# Side-chain swaps in a minibinder for 4-diphosphocytidyl-2-C-methyl-D-erythritol kinase

The starting design was a 64-residue helical minibinder modelled against 4-diphosphocytidyl-2-C-methyl-D-erythritol kinase from Corynebacterium glutamicum. All structures and effects on binding described here were computed, not measured.

Target sequence: MKITAKAWAKTNLHLGVGPAHDDGFHELMTVFQTIDLFDTVTLTTLDEELVEEGSVVKQLSVTGARGVPEDASNLAWRAVDALVKRRAEKTPLSAVSLHISKGIPVAGGMAGGSADAAATLRAVDAWIGPFGEDTLLEVAAELGSDVPFCLLGGTMRGTGRGEQLVDMLTRGKLHWVVAAMAHGLSTPEVFKKHDELNPESHMDISDLSAALLTGNTAEVGQWLHNDLTSAALSLRPELRSVLQEGIRSGAHAGIVSGSGPTTVFLCESEHKAQDVKEALIDAGQVYAAYTATGPAASTADQRGAHILTVS

Starting binder: MSRPFTAQQKLEADDILVEYEERTGTDDKDELFDELLIDLRVQYGPGFSKSSIRSLLDRYMAAR

The binder lay on the target mainly through its second helix. Binder D34, L37 and I38 rested on the target helix bearing L243, Q244 and I247, while E35 and D39 formed salt bridges with target R240. Further along, binder R41 hydrogen-bonded to the backbone of target L224, V42 met target S230, and the Y44 backbone bonded to target H202. In the following loop, P46 lay against target W223 and H225, and G47 bonded to target Q222. Binder K50, in the third helix, reached target A251 and H252.

Each step applied swaps to the incumbent, the best design up to that point, and was judged against it.

## 1. Binder positions 47 and 49

G47->S/S49->Q, both in the loop after helix 2, gave a poorer predicted binder. G47 had used its backbone to bond to both the backbone and the side chain of target Q222. S47 kept only the backbone partner and leaned on target W223, while Q49 lost the faint contact S49 had made with Q222. The binder also sat differently, perhaps because a side chain at 47 hindered the loop's close approach. The starting design remained the incumbent.

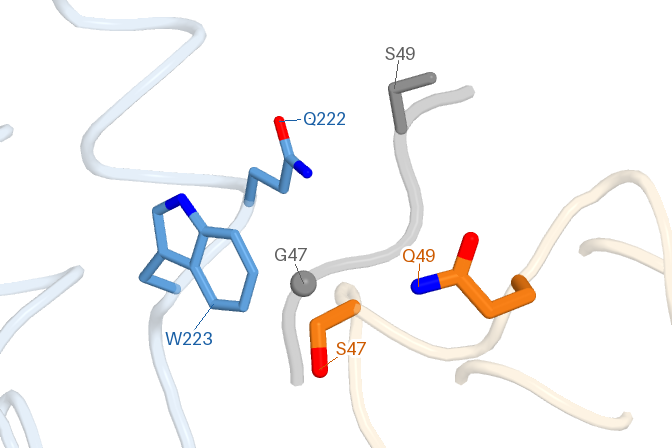
G47->S/S49->Q near target Q222 and W223, with old side chains in gray, new ones in orange and target residues in blue. The close-ups each come from a single predicted structure, whose polar contacts are dashed; only those that persist from model to model count as bonds in the text.

## 2. Binder positions 4 and 34

The calculation strongly favored P4->E/D34->A. Position 4, in the N-terminal loop, had no lasting target contact as either residue. In helix 2, D34 had rested on target Q244, and A34 reached I247 as well. A small, helix-friendly methyl group plausibly suited this partly hydrophobic surface better than a carboxylate, although the swaps were not tested separately. Binder S2, R3 and F33 gained contacts with target Q222, W223 and I247, respectively, while those of V42 and Y44 weakened. Both swaps were carried forward.

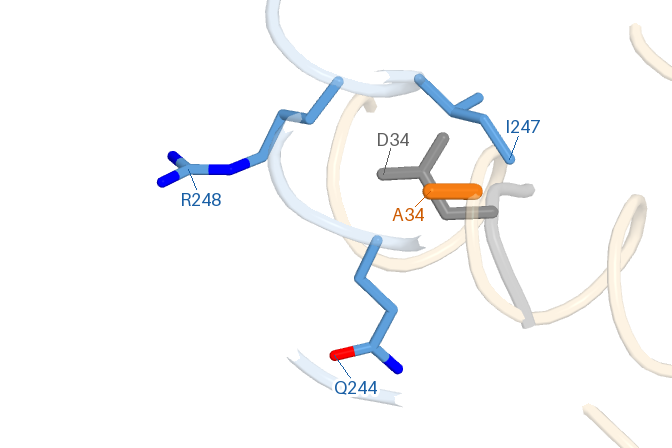
D34->A beside target Q244, I247 and R248.

## 3. Binder positions 44 and 47

Y44->F/G47->T was far inferior by the score. F44, at the end of helix 2, regained a backbone hydrogen bond to target H202, which Y44 had only grazed. T47, however, lost glycine's bonds to target Q222 and merely brushed W223. The contacts recently acquired by binder S2, R3 and F33 also disappeared, despite new ones from V42 and K50. Branched threonine may have displaced the loop, and the incumbent was retained.

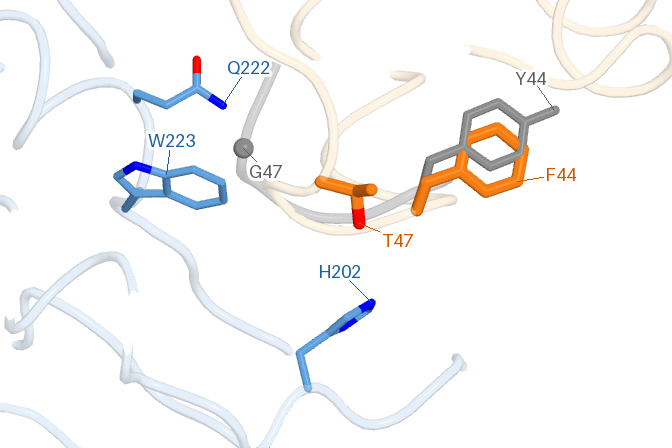
Y44->F/G47->T with target H202, Q222 and W223.

## 4. Binder positions 38 and 47

I38->S/G47->L was expected to reduce affinity sharply, and the variant could not be placed reliably on the target. I38 had covered target L243, Q244 and I247 from the middle of helix 2, a job for which small, polar serine seemed poorly suited. Leucine also added bulk where G47 had bonded to target Q222. Either change could have been responsible, and neither was kept.

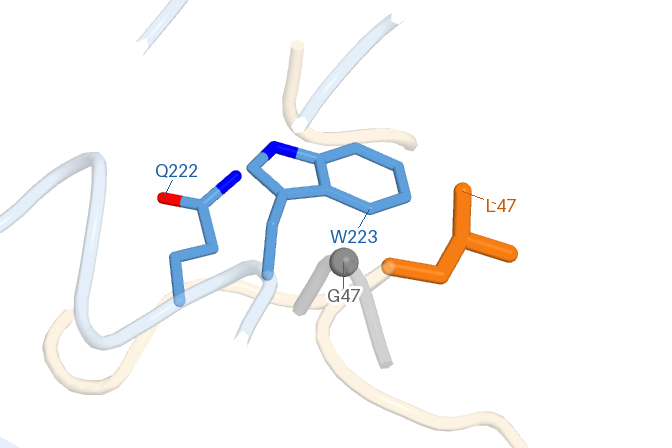
G47->L laid onto the earlier design's pose, near target Q222 and W223.

## 5. Binder positions 28 and 44

With D28->W/Y44->K, the design became a much poorer predicted binder with no dependable placement. D28, in the loop before helix 2, had formed a salt bridge with target R248, which tryptophan could not reproduce. Y44 had made only marginal contact with target H202, so its contacts said little about the effect of lysine. The incumbent stood.

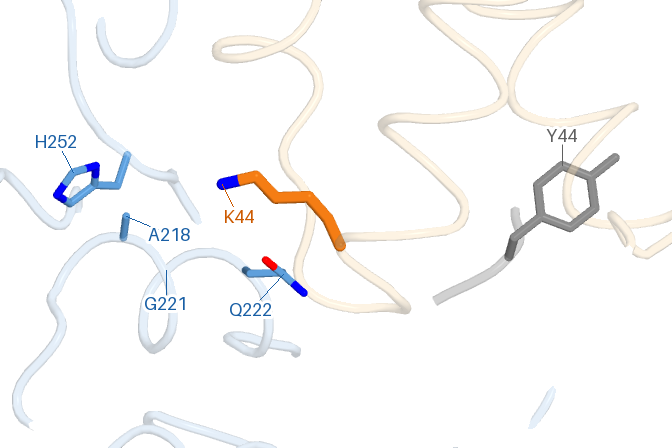
Y44->K laid onto the earlier design's pose, with target A218, G221, Q222 and H252.

## 6. Binder positions 42 and 44

V42->I/Y44->M, both in helix 2, proved superior by the score. V42 had only skimmed target T229, S230 and L233, whereas I42, longer by one carbon, settled against T229. M44 stayed as loosely associated with target H202 as tyrosine had been, and binder R41 recovered its hydrogen bond to the backbone of target L224. Better filling at 42 was a reasonable explanation, though methionine may have contributed. This variant became the incumbent.

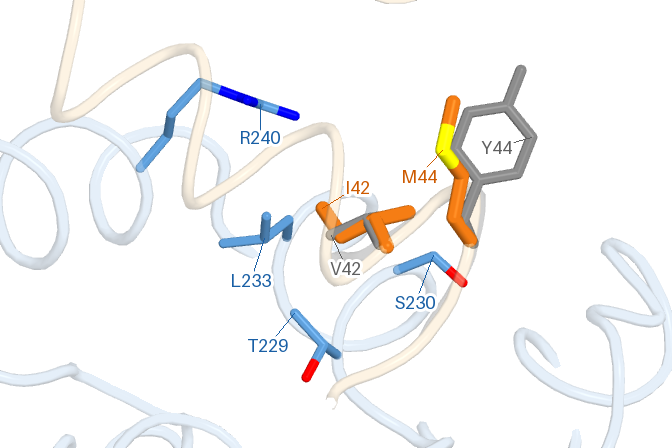
V42->I/Y44->M, with target T229, S230, L233 and R240.

## 7. Binder positions 20 and 50

Y20->I/K50->V was expected to enhance affinity. Y20, in helix 1, had hydrogen-bonded to target Q244, while I20 made no persistent target contact. V50 gave up lysine's bond to the backbone of target A251 and nearly all its contact with H252. Meanwhile, binder E31 came to rest on Q244, and binder R23 on target R240 despite their like charges. The swapped residues' own contacts did not explain the gain, which may have reflected a subtle reseating of the helices. Both swaps were adopted.

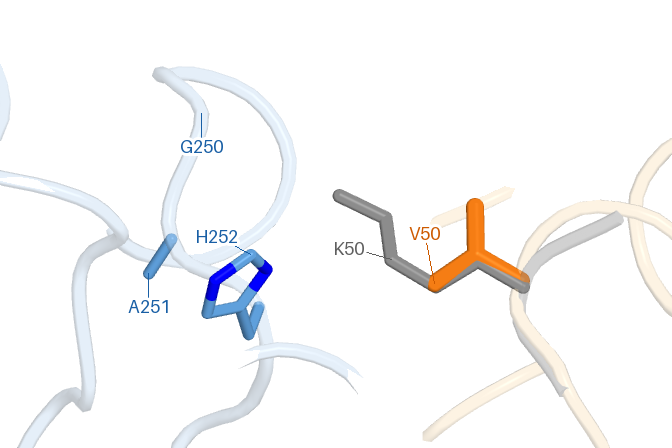
K50->V near target G250, A251 and H252.

## 8. Binder positions 39 and 49

The calculation disfavored D39->Q/S49->D. In helix 2, neutral Q39 replaced the salt bridge to target R240 with an ordinary hydrogen bond, and D49, like serine, scarcely reached target Q222. Binder R23 lost its packing against R240, E35 its bond to target Q244, and L37 its contact with target I247. Weaker charge pairing was the likelier cause, though it was not isolated. The incumbent was unchanged.

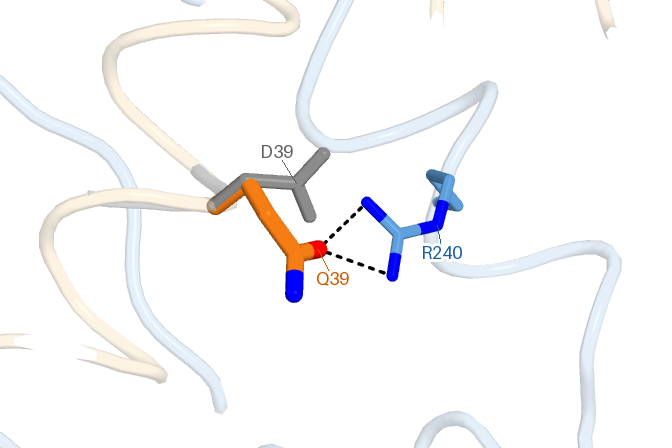
D39->Q beside target R240.

## 9. Binder positions 42 and 45

I42->V/G45->D produced what was expected to be a far weaker binder, and its position on the target was uncertain. The first swap shortened the side chain that had met target T229. The second put a charged group in the loop where G45 had passed lightly by target H202 and H225. Since earlier designs had docked with V42, suspicion fell mainly on D45, through crowding or the loss of glycine's backbone freedom. The pair was discarded.

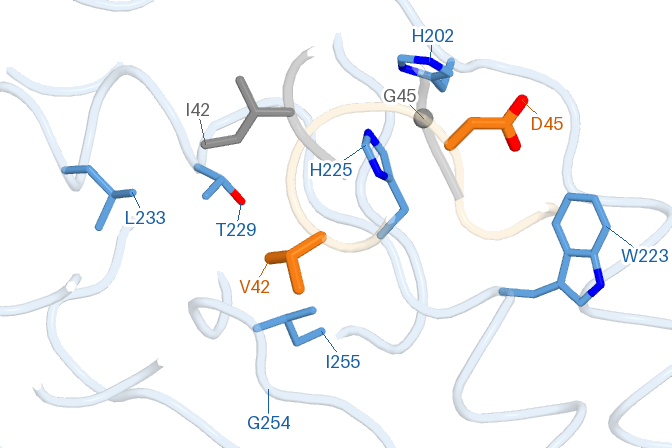
I42->V/G45->D laid onto the earlier design's pose, among target H202, W223, H225, T229, L233, G254 and I255.

## 10. Binder positions 31 and 41

The helix 2 pair E31->W/R41->L was heavily disfavored by the calculation, which found no convincing arrangement for the complex. E31 had lain against target Q244, and R41 had hydrogen-bonded to the backbone of target G221 and L224. Leucine's side chain could donate no such bonds, and tryptophan may have been too large at 31. Neither swap went forward.

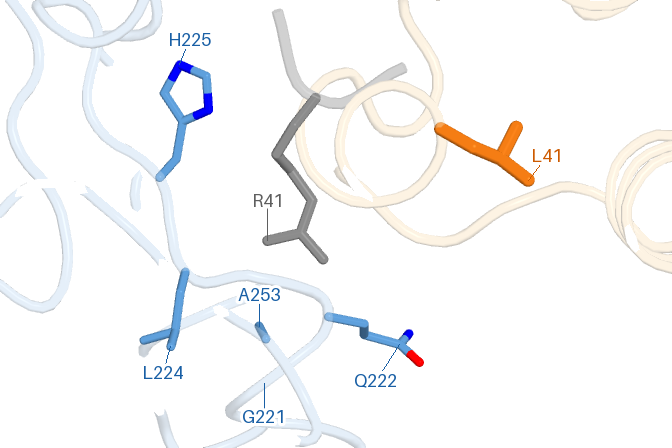
R41->L laid onto the earlier design's pose, with target G221, Q222, L224, H225 and A253.

## 11. Binder positions 38 and 49

I38->F/S49->T was markedly inferior by the score. F38 still touched target L243 and Q244, but exchanged I247 for L233 and R240. T49 remained at the margin of target Q222. Binder R23, E31 and F33 lost their packing on the target, suggesting that the aromatic ring had shifted the helix instead of fitting beneath it. The incumbent held.

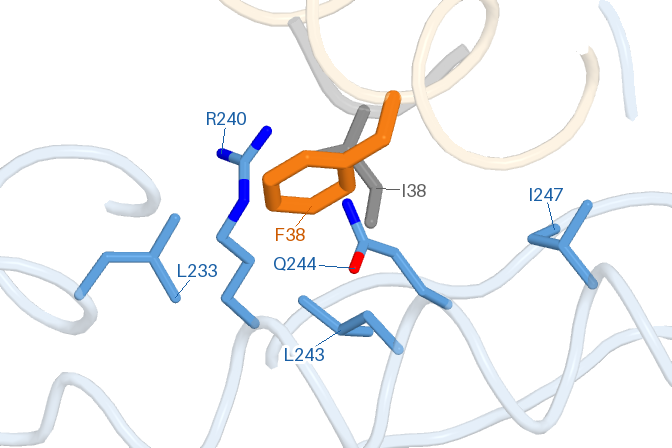
I38->F among target L233, R240, L243, Q244 and I247.

## 12. Binder positions 38 and 41

A large drop in predicted affinity followed I38->L/R41->P. L38, like phenylalanine, reached target R240 and left I247. P41 forfeited arginine's bonds to target G221 and L224, only grazed H225, and probably strained helix 2, since proline lacks a backbone NH. Binder G45 gained a bond to target H202, but R23, E31 and F33 again lost their packing. The cost of leucine could not be separated from that of proline, and both were dropped.

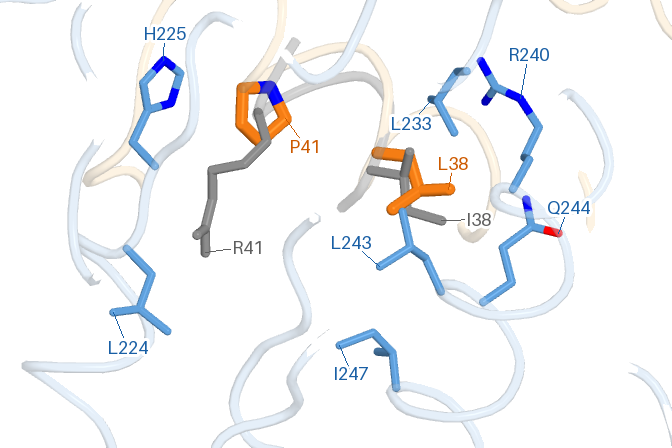
I38->L/R41->P with target L224, H225, L233, R240, L243, Q244 and I247.

## 13. Binder positions 1 and 23

M1->G/R23->W left predicted affinity essentially unchanged. The backbone of N-terminal G1 bonded to target E219 and Q222 in addition to W223. In helix 1, W23 lay against target R240 as arginine had, without the like-charge pairing. Contacts shifted around binder E35 and R41, and G47 lost its bond to the side chain of target Q222. Gains and losses may have cancelled, and the incumbent stayed.

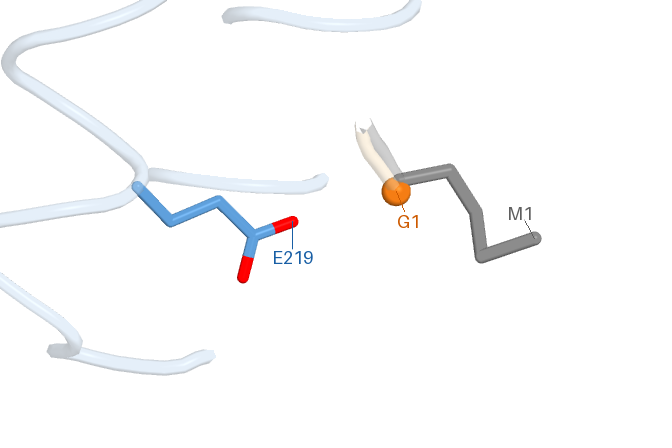
M1->G near target E219.

## 14. Binder positions 38 and 47

I38->Y/G47->S was expected to make a much weaker binder, and no trustworthy binding geometry emerged. Tyrosine put a large ring and a hydroxyl where isoleucine had fitted target L243, Q244 and I247, while serine again replaced the glycine next to target Q222. Poor fit at either site could have explained the result, and the variant was set aside.

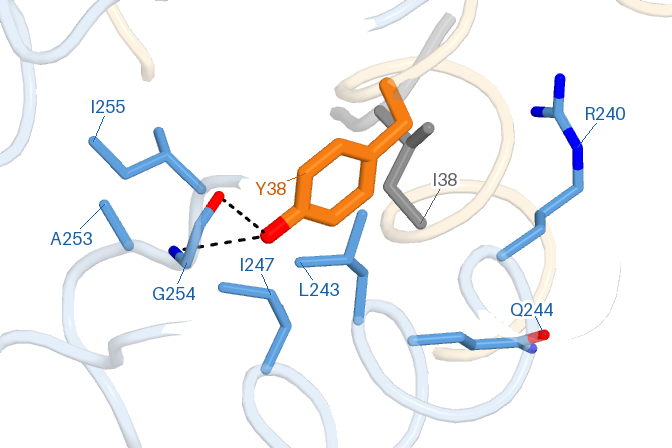
I38->Y laid onto the earlier design's pose, with target R240, L243, Q244, I247, A253, G254 and I255.

## The resulting design

The best design came from step 7 and carried P4->E/Y20->I/D34->A/V42->I/Y44->M/K50->V. It was a far better predicted binder than the start, and its interface was modelled with confidence.

Final binder: MSREFTAQQKLEADDILVEIEERTGTDDKDELFAELLIDLRIQMGPGFSVSSIRSLLDRYMAAR

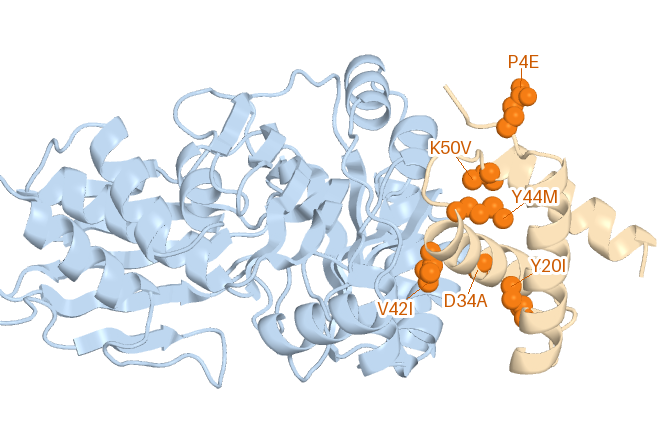
The whole final complex, with the target in pale blue, the binder in pale orange and side chains that differ from the start as orange spheres.

## What the predictions favored at this site

Because every step changed two residues, these preferences were inferences. The predictions favored a closely fitted, largely nonpolar face on binder helix 2: F33, a small A34 and L37 against target I247, I38 across target L243, Q244 and I247, and I42 against target T229. Around that face, they favored acidic E35 and D39 opposite target R240, and R41 as a hydrogen-bond donor to the backbone of target G221 and L224. In the following loop, they favored P46 on target W223 and H225, flanked by glycines, with the G47 backbone bonding to target Q222.

The changes to avoid were smaller, aromatic or differently branched residues at binder position 38, side chains at 45 or 47, loss of the charge at 39, and leucine or proline at 41. Each appeared only in disfavored variants. The polar contacts of binder Y20 and K50 proved dispensable, so the predictions rewarded the fit of the central helix and its loop over additional hydrogen bonds at the edges.